A lysine on a loop, just beyond a run of largely hydrophobic strands, is the most distinctive residue of this site on a Streptococcus acetyltransferase. The binder was an antibody Fv, numbered sequentially along each chain. All the structures and binding outcomes here were computed predictions, and none was measured.

Target: MDKQAHSENQITLLALLNDEIAGIVNITADQRKRVQHIGDLFIVIGKKYWNNGLGSLLLEEVVEWAQASGILRRLQLTVQTRNQAAVHLYQKNGFVIEGRQDRGAYIEEGKFIDVYLMGRLID

Starting Fv: VH: QVQLQQSGAELVKPGASVKISCKASGVNFMASLINWVKQRPGKGLEWIGQILLFIGVTNYNGKFKGKATLTADKSSSTAYMQLSSLSSEDSAVYFCARWDLESESIAMDYWGQGTSVTVSS VL: DIQMTQTTSSLSASLGDRVTISCRASQDISNYLNWYQQKPDGTVKLLIYYASNLQSGVPSRFSGSGSGTDYSLTISNLEQEDIATYFCQQDYKSPYTFGGGTKLEIK

Here is the predicted structure of the unmutated complex.
């Protein structure tokens, strides 16, 4: 697992399997004092590697990094309501559904999907 | 809409280096791998390697290690391939092609137009 | 490295024909097999991914089949625009290798 910290509140983690890029997790954050404590989380796992626990591993690692940051007090994300596997993964890692946005994302030719807004506090 | 725009044709001398570009638009650069593929006249396709636009991590075909160097500029969503110590064997059309880790098609679904490199004395 | 073999390097057929192009892998690739079309002008596009899935925007006369080491691309009701070279490619294991290509001509 390769790590690259971009600042005190931003990081990217990579999973490499057999020289292939298997997964990415990233926290982006604003540098302004009023909101620098909020990390926006992005995770993608290549389809070939689904159901191998890789998503959980990456999420656990990035949450641990965020807890040690001294700056981050909240992680947040959006996830398609239909992606129940991802929702369960986030809930297992302490994220809670804080809201729902109907038509929260555009995916193709006039189609919209509903999303959950999920957050986790860091103390 | 995904588009990959490659730099123009190159005519170079043996022993020189060349750097060709692939500008990707309409992509999620955080999940986008840009692949490079070589095609010599009358020959098949050879996968050279790939680079993750977001952080520049690479995976090379061992056959092209030392020949090709892949880099990326995330601010412009542009991937580059430098070919070194050029010889006639390097005369080919070089394609870039997008592989998105989130895409349902787990394949190179969008291709650039190709860049012709001709090595001549 | 996984070797991909297309034993037929060129194929001639008539408009309206059904043609099948074969591809064999040197080991089981678990359906991680893609088909690409390269038109005479050099442009390349994805036709089939994961052995049998039709890429968006590709005509339904194209289909893919096979498993394990043996895969096929089938074109039914051949049309003039199908003049091209067809490549299989495995993405099971890096390096991602291509077959030698099958050039299709209309007689």
């Amino acid at each position: 697992m390769d790590k690259q910290a971009h600042s005190e509140n931003q990081i990217t983690l990579l999973a490499l399997l057999n020289d292939e890029i298997a997964g990415i997790v990233n926290i982006t954050a604003d540098q302004r004092k009023r909101v620098q404590h909020i990390g926006d989380l992005f995770i993608v796992i290549g389809k070939k590697y689904w159901n191998n626990g890789l998503g959980s591993l990456l999420l656990e690692e990035v949450v641990e990094w965020a807890q040690a940051s001294g700056i981050l007090r909240r992680l947040q994300l959006t996830v398609q309501t239909r992606n129940q596997a991802a929702v369960h993964l986030y809930q297992k890692n302490g994220f809670v559904i804080e809201g729902r946005q109907d038509r929260g994302a555009y995916i193709e030719e006039g189609k919209f999907i509903d999303v959950y807004l999920m957050g986790r506090l860091i103390d | 809409q995904v588009q990959l725009q490659q730099s123009g044709a190159e005519l170079v001398k043996p022993g020189a280096s060349v750097k060709i570009s692939c500008k990707a638009s309409g992509v999620n650069f955080m999940a986008s791998l840009i692949n490079w593929v070589k095609q010599r006249p009358g020959k098949g396709l050879e996968w050279i390697g790939q680079i993750l636009l977001f952080i520049g991590v690479t995976n090379y075909n061992g056959k092209f290690k030392g020949k090709a160097t892949l880099t990326a500029d995330k601010s412009s969503s542009t991937a580059y391939m430098q070919l070194s110590s050029l010889s006639s064997e390097d005369s080919a059309v070089y394609f870039c092609a997008r592989w998105d880790l989130e895409s349902e098609s787990i394949a190179m679904d969008y291709w650039g137009q190709g860049t012709s490199v001709t090595v001549s004395s | 490295d996984i070797q991909m073999t297309q034993t037929t390097s060129s194929l001639s057929a008539s408009l309206g024909d059904r043609v099948t192009i074969s591809c064999r892998a040197s080991q089981d690739i678990s359906n991680y097999l893609n088909w690409y079309q390269q038109k005479p002008d050099g442009t390349v596009k994805l036709l089939i991914y994961y052995a049998s899935n039709l890429q968006s925007g590709v005509p339904s006369r194209f289909s893919g089949s096979g498993s394990g080491t043996d895969y096929s691309l089938t074109i039914s009701n051949l049309e003039q625009e199908d003049i091209a070279t067809y490549f299989c490619q495995q993405d099971y294991k890096s390096p991602y290798t291509f077959g030698g290509g099958t050039k299709l001509e209309i007689k």

Initially, the light chain held that lysine, target Lys48, along with target Glu20, while the heavy chain covered the strands. Each candidate was compared with the parent, meaning the best design so far.

The first candidate combined heavy I55T with light Y32D and Y96F, and ranked far lower. Those positions had touched target Leu14, Lys48 and Glu20, respectively. The complex could no longer be modelled reliably, so no single mutation could be blamed.

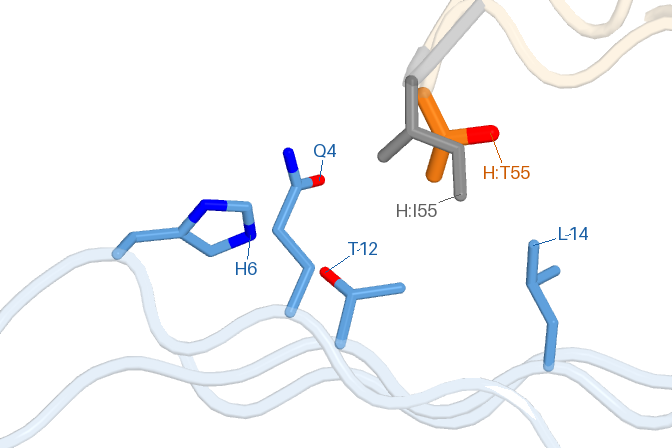
Heavy I55T, laid onto the parent's pose near target Thr12 and Leu14, with the old side chain gray, the new one orange and target residues blue. These views use one predicted model apiece and draw its polar contacts as dashes; only those that persist from model to model count as bonds in the text.

Heavy V57L and E104Q with light Y92S were strongly disfavored by the calculation. Heavy Val57 had rested against target Leu14 and Ile21, heavy Glu104 had grazed target Lys47, and light Tyr92's backbone had hydrogen-bonded to target Lys48. Leucine may have crowded its spot, but no dependable pose emerged.

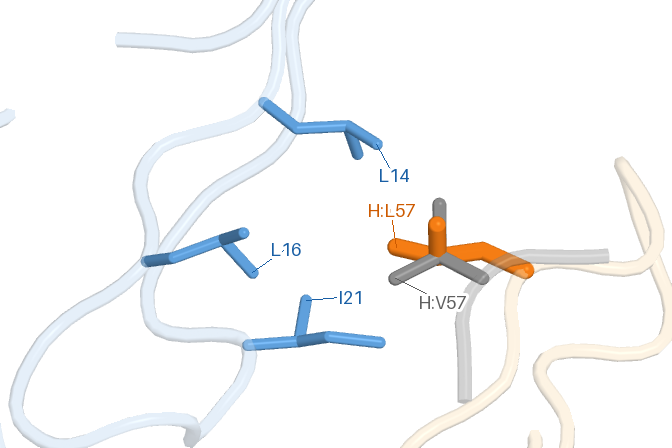
Heavy V57L beside target Leu14, Leu16 and Ile21.

With heavy E102N and light Y32H, predicted binding was essentially unchanged. The shorter asparagine kept target Val44 but lost Phe42. Histidine still lay against target Lys48, suggesting that another flat ring could serve there.

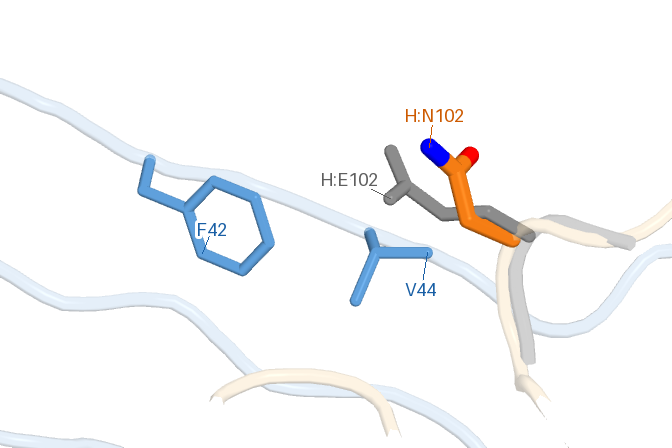
Heavy E102N beside target Phe42 and Val44.

Heavy I55T alone was predicted to improve binding and became the parent. Threonine kept the contact with target Leu14, while heavy Leu52 traded target Ile24 for Leu14 and Ile21. A smaller branched side chain may have let the loop settle better. This also pointed to the light mutations as the first candidate's problem.

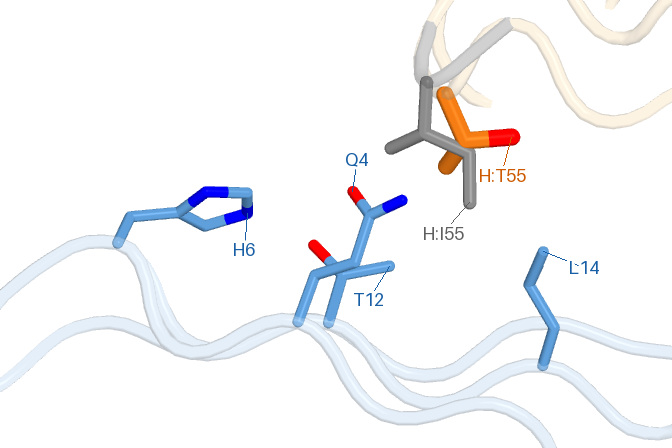
Heavy I55T among target Gln4, His6, Thr12 and Leu14.

Heavy T55G plus L101F gave a poorer predicted binder. Phenylalanine extended its reach from target Val44 to Ile21, Ile24 and Gly46, but glycine gave up target Leu14 and only brushed Gln4. Either that loss or the ring's bulk could have outweighed the added contact.

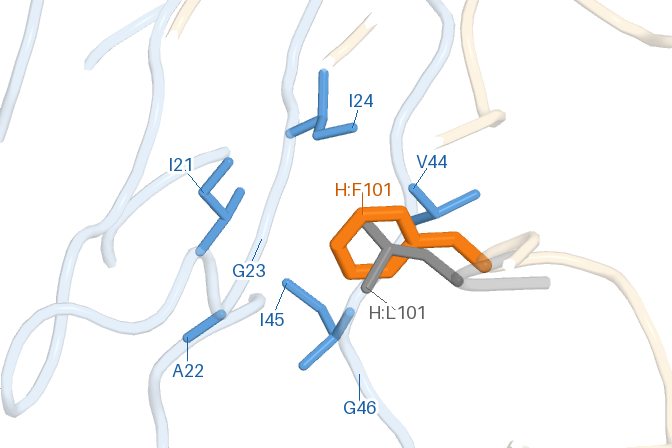
Heavy L101F near target Ile21, Ile24, Val44 and Gly46.

Heavy F54T was predicted to impair binding. The ring had covered target Thr12 and Asn26, whereas threonine only skimmed Ile24, probably being too small to span that surface.

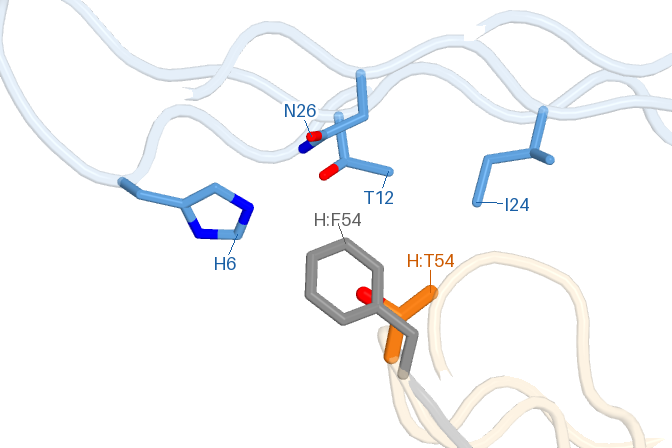
Heavy F54T near target Thr12, Ile24 and Asn26.

Light K93F ranked lower. Both side chains made only glancing contact with target Glu20 and Lys48, and heavy Leu52 lost target Leu14. The contacts offered no clear explanation, though removing a positive charge near Glu20 may have mattered.

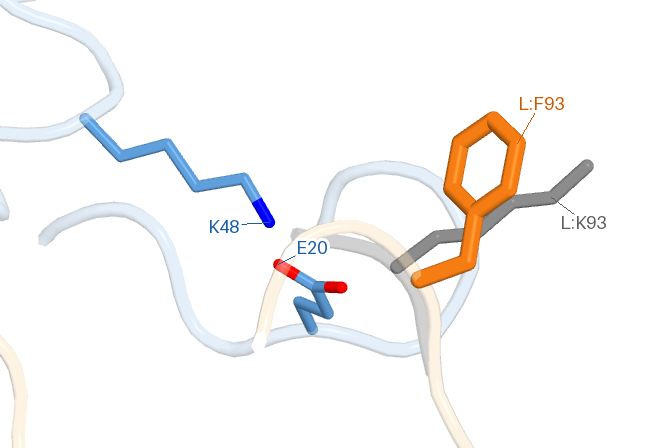
Light K93F near target Glu20 and Lys48.

Heavy S32T with V57T ranked higher, and both were carried forward. Heavy position 32 had no persistent target contact either way. Threonine, shaped much like valine, preserved the contacts of heavy position 57 with target Leu14 and Ile21, and heavy Phe54 picked up target Ile24. Neither mutation could be credited separately.

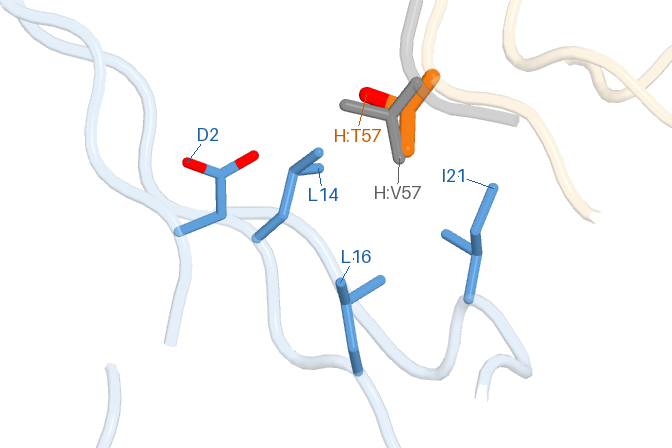
Heavy V57T beside target Leu14, Leu16 and Ile21.

Heavy E102Y and I106E with light S94N made a much poorer predicted binder. The new glutamate hydrogen-bonded to the backbone of target Lys47, but tyrosine lost target Phe42, and light position 94 lost its backbone hydrogen bond to target Glu20. Several heavy-chain contacts with the strands also shifted, so the cause remained uncertain.

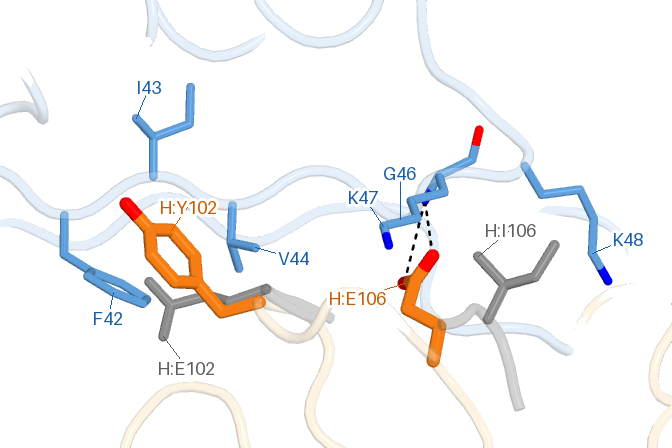
Heavy I106E and E102Y near target Phe42, Val44 and Lys47.

For heavy L101T with light Y32I, predicted binding was sharply reduced. Leucine had touched target Val44 and tyrosine had flanked target Lys48. Losing hydrophobic reach, the ring, or both could have been responsible, but the resulting pose was too uncertain to say.

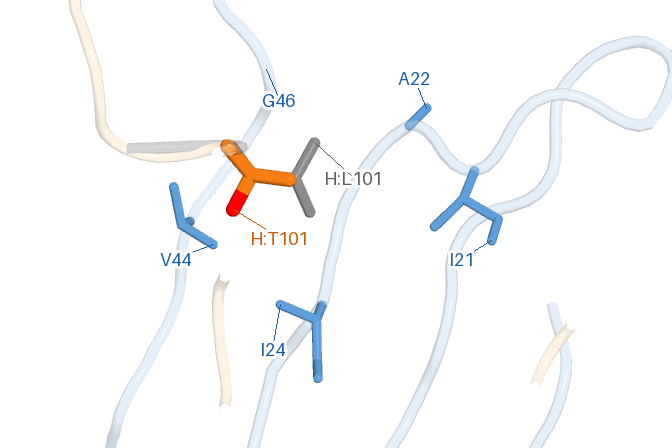
Heavy L101T, laid onto the parent's pose near target Ile24 and Val44.

Heavy N59H and light D91T left the ranking about level. Histidine retained the hydrogen bond to the backbone of target Asp19 and also touched Glu20. Light position 91 still bonded to target Lys48 through its own backbone, which plausibly made its side chain replaceable.

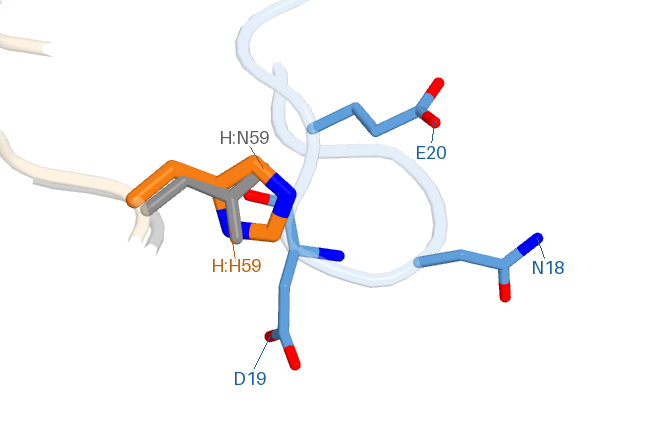
Heavy N59H beside target Asp19 and Glu20.

With heavy M30K, Q50Y and E102D, predicted binding was improved, giving a new parent. Lysine kept methionine's contact with target Phe42 and turned simple contact with Asn26 into a hydrogen bond. Tyrosine, where glutamine had made no lasting contact, lay against target Ile21 and hydrogen-bonded to its backbone. Aspartate kept target Val44 but lost Phe42. The new hydrogen bonds were a likely source of the gain, although no mutation was isolated.

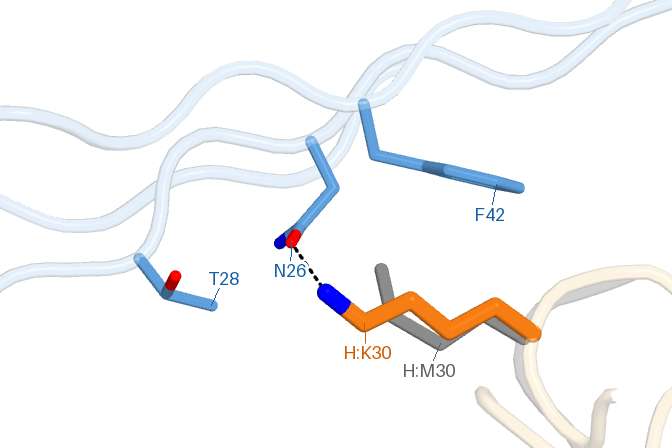
Heavy M30K beside target Asn26, Thr28 and Phe42.

Heavy D100R plus light Y92D was neither favored nor disfavored by the calculation. Previously out of contact, heavy position 100 formed a salt bridge with target Glu108, as did heavy Arg98, and the light backbone bond to target Lys48 survived. Heavy Leu52 and Leu101 both lost target Ile24, perhaps cancelling any gain.

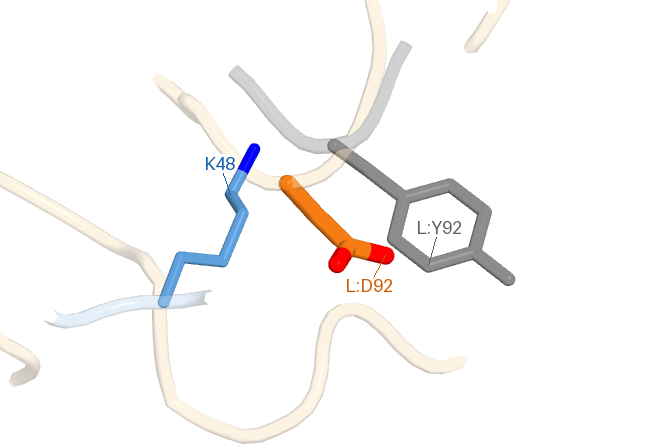
Light Y92D beside target Lys48.

Light Y92D alone also ranked about the same. Its backbone hydrogen bond to target Lys48 persisted, and placing a negative charge nearby brought no predicted benefit.

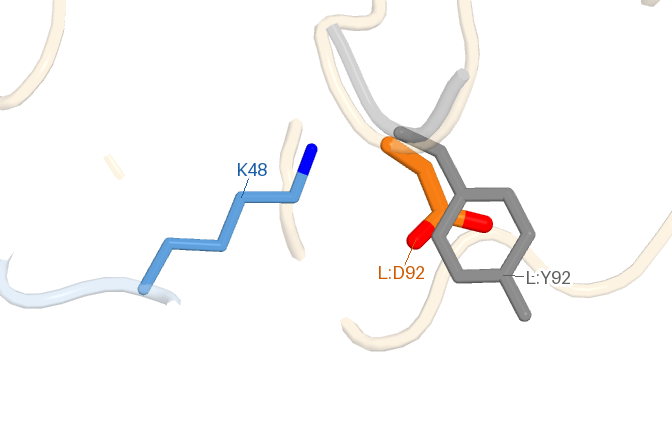
Light Y92D next to target Lys48.

Heavy W99Y and D100R with light Y92D left predicted binding much as it was. Heavy position 99 lost a faint contact with target Tyr49, the arginine paired with target Glu108 and Glu109, and the bond to target Lys48 held. Both heavy leucines again left target Ile24, possibly offsetting the salt bridges.

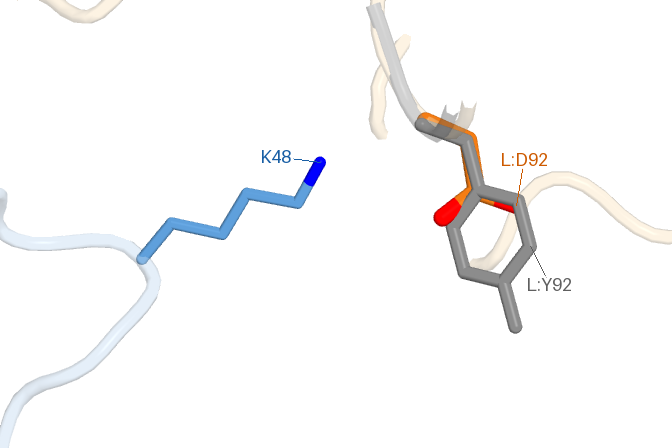
Light Y92D shown with target Lys48.

The best design therefore carried heavy M30K, S32T, Q50Y, I55T, V57T and E102D, with the light chain unchanged. It ranked far higher than the start, and its interface was modelled with confidence.

Final Fv: VH: QVQLQQSGAELVKPGASVKISCKASGVNFKATLINWVKQRPGKGLEWIGYILLFTGTTNYNGKFKGKATLTADKSSSTAYMQLSSLSSEDSAVYFCARWDLDSESIAMDYWGQGTSVTVSS VL: DIQMTQTTSSLSASLGDRVTISCRASQDISNYLNWYQQKPDGTVKLLIYYASNLQSGVPSRFSGSGSGTDYSLTISNLEQEDIATYFCQQDYKSPYTFGGGTKLEIK

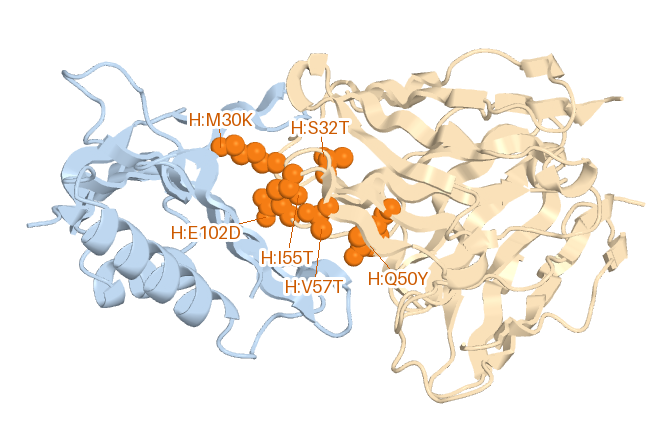
The whole final complex, with the target pale blue, the binder pale orange and side chains that differ from the start as orange spheres.

Against this target, the predictions favor covering Leu14, Ile21 and Ile24 with leucines at heavy 52 and 101 and compact threonines at heavy 55 and 57, while an aromatic at heavy 54 spans target Thr12 and Asn26. The best design added hydrogen bonds from heavy Lys30 to target Asn26 and from heavy Tyr50 to the target backbone, and kept the one from heavy Asn59. Heavy Asp102 met target Val44, and heavy Glu104 paired with target Lys47.

On the light chain, the predictions favor a ring at position 32 against target Lys48, backbone bonds to that lysine from 91 and 92, whose side chains had some freedom, and Ser94 and Tyr96 at target Glu20. They argue against shrinking heavy Phe54 or putting phenylalanine at light 93. More tentatively, since these mutations came in groups, they disfavor removing the light 32 ring or disturbing the partners of Glu20. Extra salt bridges to target Glu108 and Glu109 brought no net predicted gain.